User: What surface does this 80-residue minibinder cover on its target, the ribonuclease P protein component from Elusimicrobiota?

Target: MPSYGLPRSSRLHLKKDFQQVIHGGAKLQYNGVILWWRSGPENTRPARFAVVVSRKLGPAVVRNRAKRLLREAFRLNRKNIKEGTDLVFSPRESEKITHVHAAQEALKTLCGKAALLKHSSENKS

Starting binder: MTKKEKKLLKKIKKLLKKSRKALAEAGPDEDLEEIYASALESAEDLEKAGGGEDAEEELEDIIFTLYFFLVMIEYAKKKQ

Predicted structure:
């Protein structure tokens, strides 16, 4: 199944969106992935995201796979991310993001550390 | 490539030119250089392949990567 089927509304679209996340938001790093994020609870739109990769991550096939895995992780978890949130992920270590499960774990842990998950605030599982 | 994809690629080429100039003005920064290189290589690969099943979304990713790049250079200049 294609993992690129995310709607356009799930992506950051404008340069100013990136400005708001980078300048006005916060940053943290966990398990070889950097997250920049900005909360906007006034805005009840679904969470949006972008993935940015460096050539240092590896050759093109490695970079494309990392992007695909993180997009799929976002797609599977988007409804559990607080609305109005903009997220930018940058994987730094390809060996840490090798499968969808690893990408999901990284995404959920980063979002949890940033207090961006709906589920973790309501569920102790 | 579709008409939409050619339009996106044209935008990418303009952003790459702007990004290369910004990188030259900012001075050495390996991390930013490698983000630029990633975007450039992806654009060249997609153009060479003539598109593909997910090409529109991949071209949009390149645009967003270059937006991120330009913002990071601007941010780095402001902190100096």

Expert: It covers a hydrophobic patch formed by the target's Phe18, Ile22, Trp36 and Val52, bordered by arginines and lysines. The binder's second helix lies along target residues 53 to 56, and its third crosses the patch. All structures and outcomes here are computed, not measured.

User: What happens with Tyr67→Glu/Glu74→Lys in the binder?

Expert: This candidate comes out far behind in the prediction. Tyr67 rested against the target's Leu14, Lys15 and Phe18, while Glu74 paired with Lys15. Neither replacement holds a steady contact, and the binder shifts. Lost packing and charge reversal may both contribute.

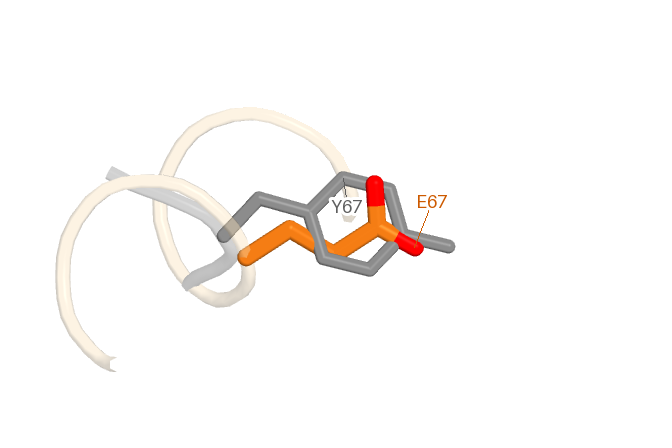
Tyr67→Glu, with the old binder laid onto the new pose: old side chains are gray, new ones orange and target residues blue, though none is near enough to appear here. Dashes in these pictures mark polar contacts in a single prediction; the text counts only contacts that most of the models share.

User: And Ser42→Gln/Thr65→Phe/Val71→Lys?

Expert: These are predicted to destabilize the complex greatly. Val71 nestled among the target's Lys15, Phe18, Gln19, Ile22 and His23, where a long, charged lysine probably fits poorly. The binder moves, taking Lys71 to target Arg38. New contacts from Gln42 and Phe65 do not compensate.

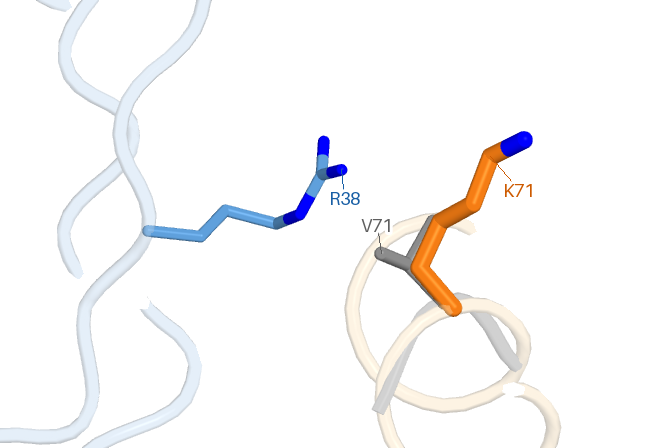
Val71→Lys beside target Arg38, with the old binder overlaid on the new pose.

User: What about Ile35→Tyr?

Expert: It is predicted to stabilize the complex. On the second helix, isoleucine leaned only on target Ser54. Tyrosine spans Val52, Val53 and Ser54 and hydrogen-bonds to Ser90, suggesting that its ring fills spare room while its hydroxyl finds a partner. This becomes the best design so far, on which the next edit builds.

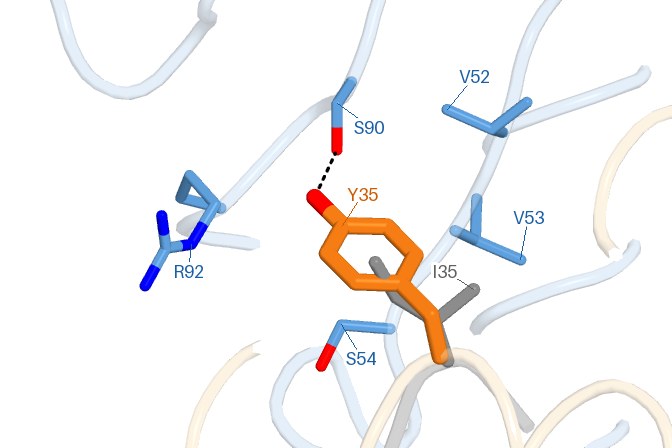
Ile35→Tyr with target Val52, Val53, Ser54 and Ser90.

User: How does Tyr75→Glu fare?

Expert: The prediction is about level, so the edit is not kept. Glutamate gives up the ring's contact with target His23, which apparently contributes little.

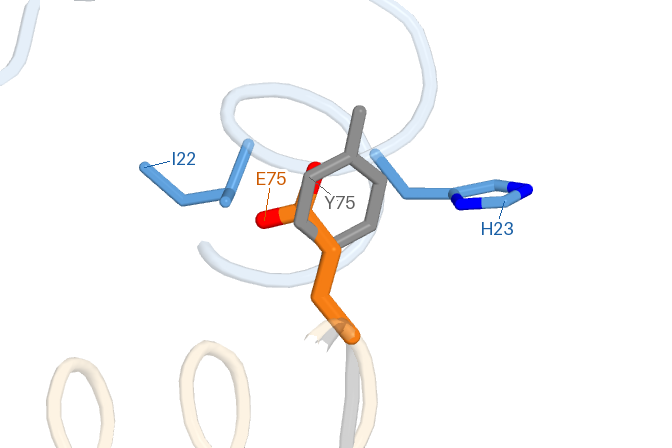
Tyr75→Glu with target Ile22 and His23.

User: And Asp31→Asn/Glu34→Ala/Glu57→His?

Expert: Binding is about as likely as before, by the model, and the edits are dropped. Salt bridges to the target's Lys56, Arg92, Arg55, Arg11 and Arg71 disappear. However, Ala34 retains the backbone hydrogen bond to Arg55, and the binder's Asn31 and Glu30 both engage Lys56, perhaps offsetting the loss.

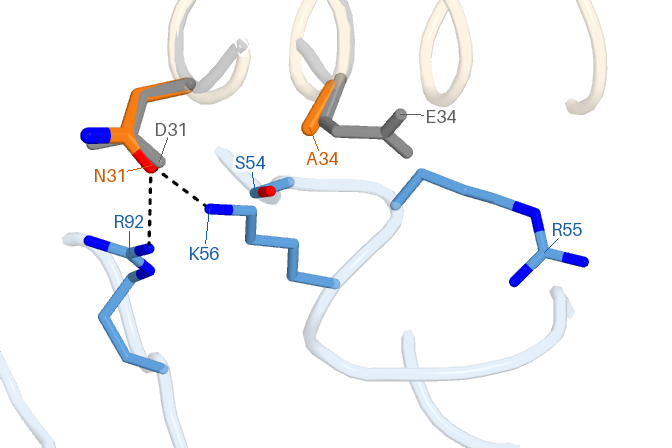
Glu34→Ala/Asp31→Asn with target Arg55, Lys56 and Arg92.

User: What does Tyr35→Ile/Ala37→Gln/Glu74→Lys do?

Expert: It comes out behind in the prediction. Isoleucine surrenders tyrosine's wider packing and its bond to target Ser90, undoing the earlier gain. Lys74 cannot pair with target Lys15, a possible further cost, while Gln37 touches target Arg55 as alanine did.

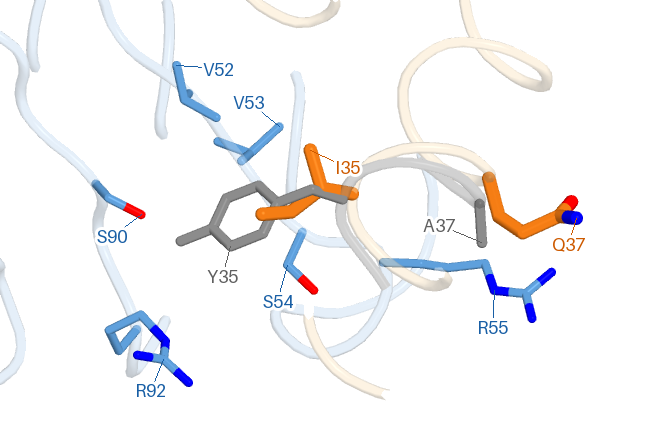
Tyr35→Ile/Ala37→Gln with target Val52, Ser54, Arg55 and Ser90.

User: And Met72→Leu?

Expert: Predicted stability is essentially unchanged, and methionine stays. Leucine only grazes target Ile22, where methionine sat more snugly, so that contact seems minor.

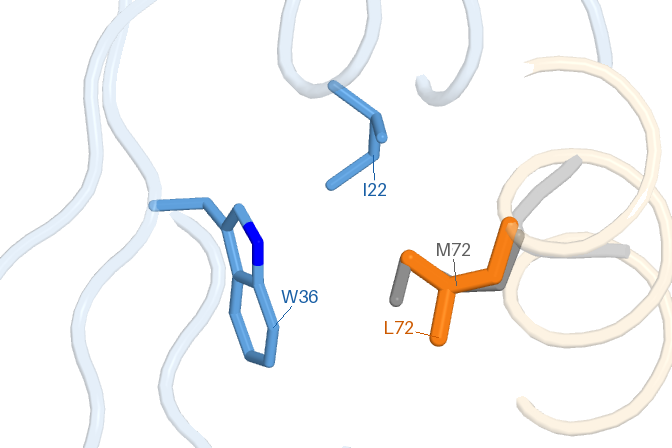
Met72→Leu with target Ile22 and Trp36.

User: What about Tyr35→Thr?

Expert: The model makes this candidate less likely to bind. Threonine scarcely reaches target residues 52 to 54 and loses the bond to Ser90. A hydroxyl apparently needs tyrosine's length and bulk to help here.

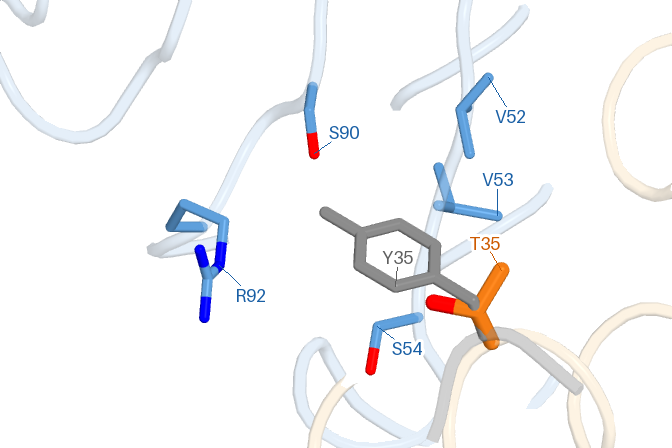
Tyr35→Thr with target Val52, Val53, Ser54 and Ser90.

User: How about Glu34→Gln/Phe68→Met/Val71→Asn?

Expert: The prediction puts it far behind. Phe68 met the target's Phe18, Ile22, Trp36 and Val52, whereas methionine keeps only Phe18 and Val52. Polar Asn71 loses most of valine's contacts, and Gln34 lacks the salt bridge to target Arg55. Poorer coverage of the hydrophobic patch is a plausible cause.

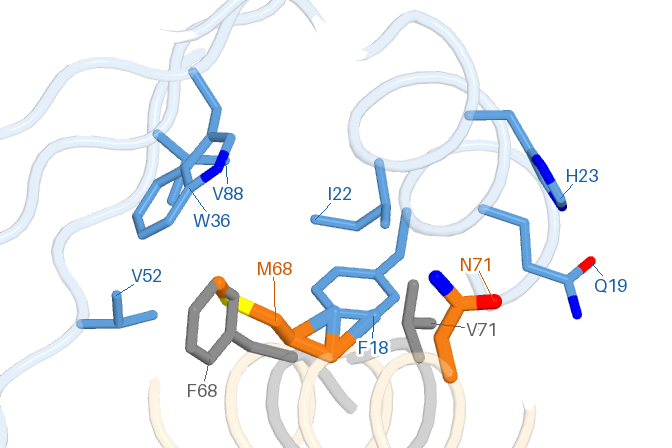
Phe68→Met/Val71→Asn with target Phe18, Ile22, Trp36 and Val52.

User: And Glu41→Asn?

Expert: It roughly ties in the prediction and is not adopted. Salt bridges to the target's Arg55 and Arg63 give way to a hydrogen bond with Arg63, so a neutral polar group seems sufficient.

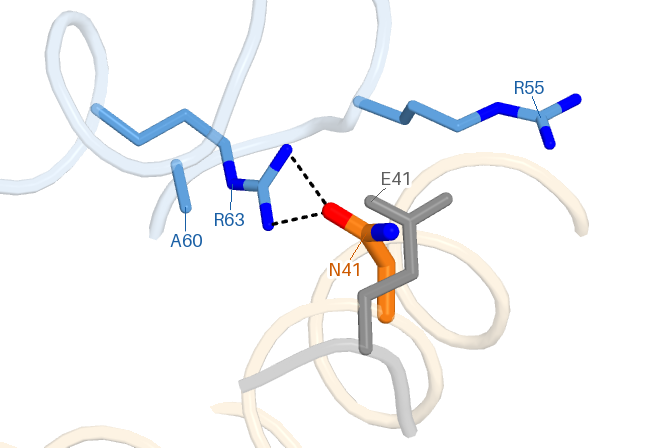
Glu41→Asn with target Arg55, Ala60 and Arg63.

User: What happens with Glu41→Asp/Glu60→Arg/Phe68→Ile?

Expert: Together they are predicted to destabilize the complex severely. Asp41 still pairs with target Arg63, but Arg60 replaces salt bridges to the target's Arg8 and Arg11 with a positive charge beside Arg8. Ile68 loses the target's Ile22 and Trp36. Repulsion and thinner packing could each be responsible.

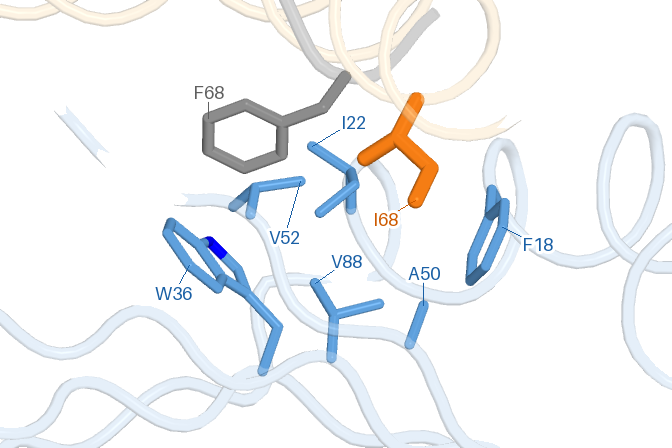
Phe68→Ile with target Phe18, Ile22, Trp36 and Val52.

User: And Glu34→Asp/Phe64→Trp?

Expert: The model sees little difference, so neither is retained. Asp34 holds only the backbone bond to target Arg55. Trp64 stays against the target's Arg11, His13 and Phe18, trading contact with Leu12 for a hydrogen bond to the His13 backbone.

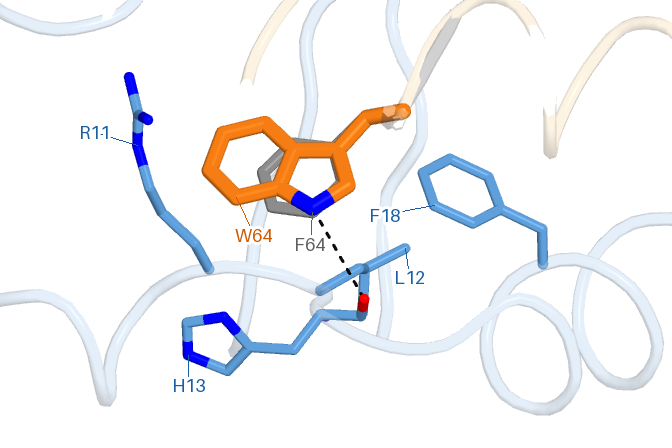
Phe64→Trp with target Arg11, Leu12, His13 and Phe18.

User: What about Phe64→Gly/Thr65→Val?

Expert: This pair comes out ahead in the prediction and joins Tyr35 in the best design so far. Val65 settles against target Val52, which threonine only brushed, and a methyl in place of a hydroxyl plausibly suits that nonpolar neighbour. Gly64 sheds the ring's packing against target residues 11 to 13 and Phe18. The contacts don't explain why that loss is tolerated.

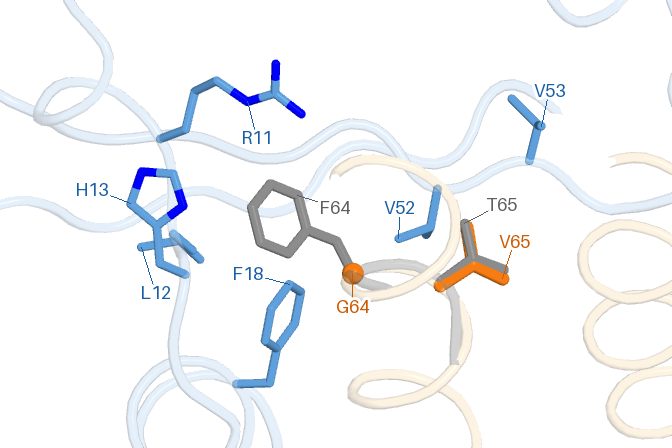
Phe64→Gly/Thr65→Val with target Arg11, His13, Phe18 and Val52.

User: How does Glu34→Asp/Glu60→Gln/Leu70→Phe fare?

Expert: It is less likely to bind, by the model. Asp34 loses its salt bridge to target Arg55, and Gln60 the one to target Arg8. Phe70, like leucine, hardly meets the target. Since Asp34 was tolerated earlier, suspicion falls on position 60, though that edit is not isolated.

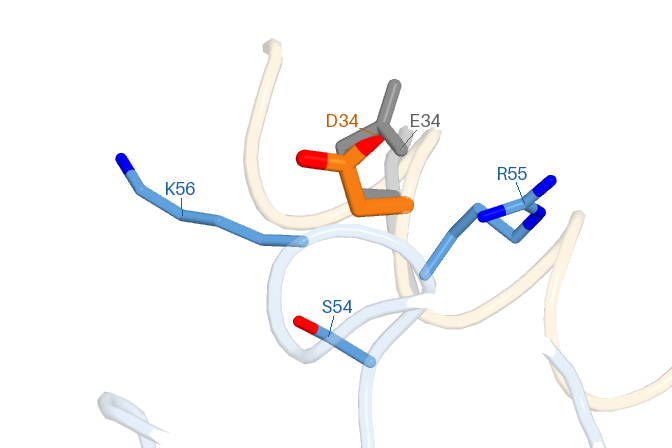
Glu34→Asp with target Ser54, Arg55 and Lys56.

User: And Gly64→Pro/Tyr67→Gln/Phe68→Ile?

Expert: A large destabilization of the complex is predicted. Gln67 keeps target Phe18 but loses His13, Leu14 and Lys15, while Ile68 no longer reaches the target's Ile22, Trp36 and Val88. Pro64 gains contact with Phe18, but proline may also strain the binder's helix.

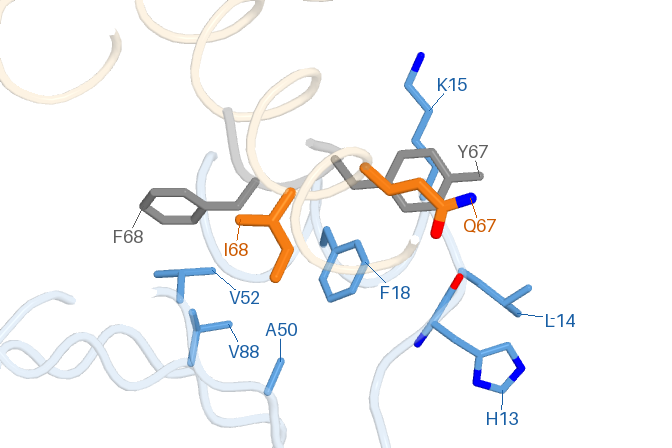
Phe68→Ile/Tyr67→Gln with target Leu14, Lys15, Phe18, Val52 and Val88.

User: What does Glu41→Gln/Val71→His do?

Expert: It falls far behind in the prediction. Gln41 hydrogen-bonds to target Arg63, as the tolerated asparagine did, which points toward His71. Of valine's neighbours on the target, this larger, more polar ring retains only Gln19.

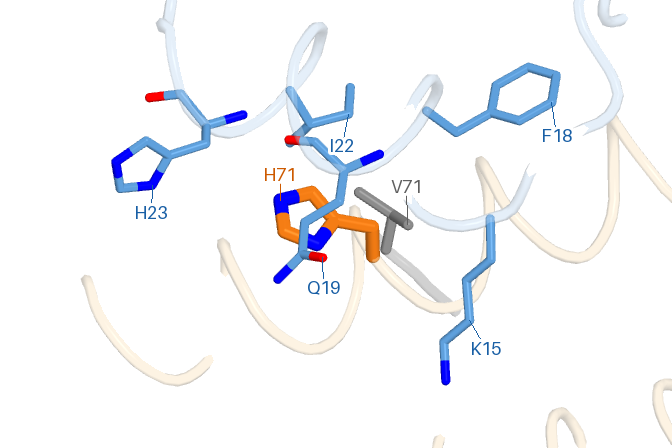
Val71→His with target Lys15, Phe18, Gln19, Ile22 and His23.

User: And Glu34→Gln/Val71→Ala/Met72→Val?

Expert: By the model, this candidate is more likely to bind, and all three edits are kept. Gln34 exchanges the salt bridge to target Arg55 for a hydrogen bond to the Lys56 backbone. Ala71 loses the target's Lys15 and Phe18 but preserves Gln19, Ile22 and the backbone bond to His23. Val72 only skims Ile22. Smaller side chains may let the helix seat more comfortably, but no single edit can be credited.

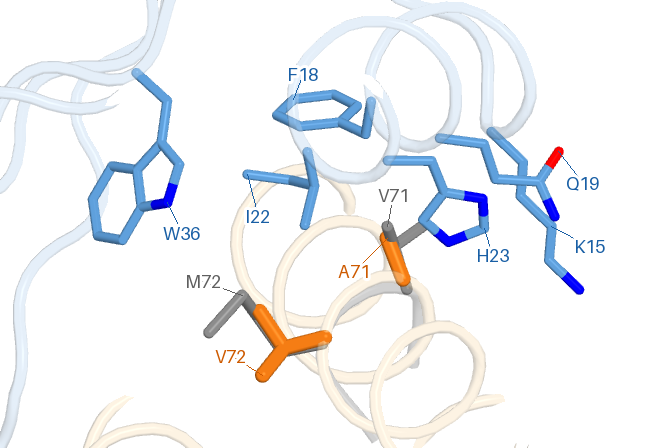
Val71→Ala/Met72→Val with target Phe18, Gln19, Ile22 and His23.

User: Which design is best overall?

Expert: The one carrying Glu34→Gln/Ile35→Tyr/Phe64→Gly/Thr65→Val/Val71→Ala/Met72→Val. It comes out far ahead of the start in the prediction, with a confidently modelled interface.

Final binder: MTKKEKKLLKKIKKLLKKSRKALAEAGPDEDLEQYYASALESAEDLEKAGGGEDAEEELEDIIGVLYFFLAVIEYAKKKQ

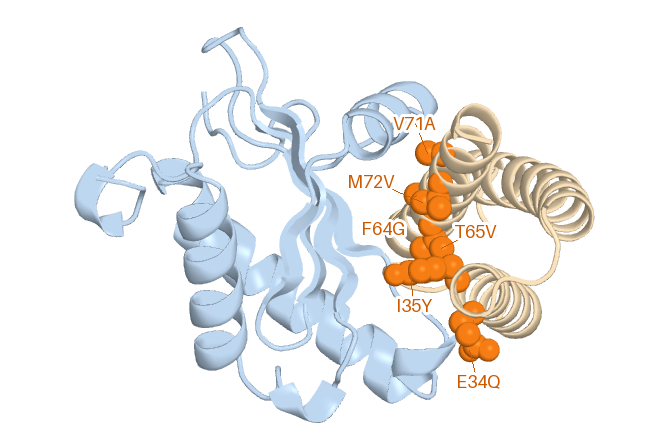
The final complex, with the target pale blue, the binder pale orange and side chains that differ from the start as orange spheres.

User: So what does this target want from a binder?

Expert: The predictions favor aromatic rings on and around its hydrophobic patch. The clearest case is tyrosine at binder position 35, which beats isoleucine and threonine in single edits. Combined edits suggest keeping the binder's Tyr67 and Phe68 against target Phe18, with valine at 65 and a small nonpolar residue, alanine or valine, at 71.

Along the target's positive rim, the favored design keeps acids at binder positions 60, 61 and 74, whereas 34 and 41 tolerate neutral residues. Positions 64, 72 and 75 also allow some variation. Judging from candidates with several edits, the things to avoid are losing the rings at 67 or 68, placing polar or bulky residues at 71, and putting positive charge at 60 or 74, opposite the target's Arg8 and Lys15.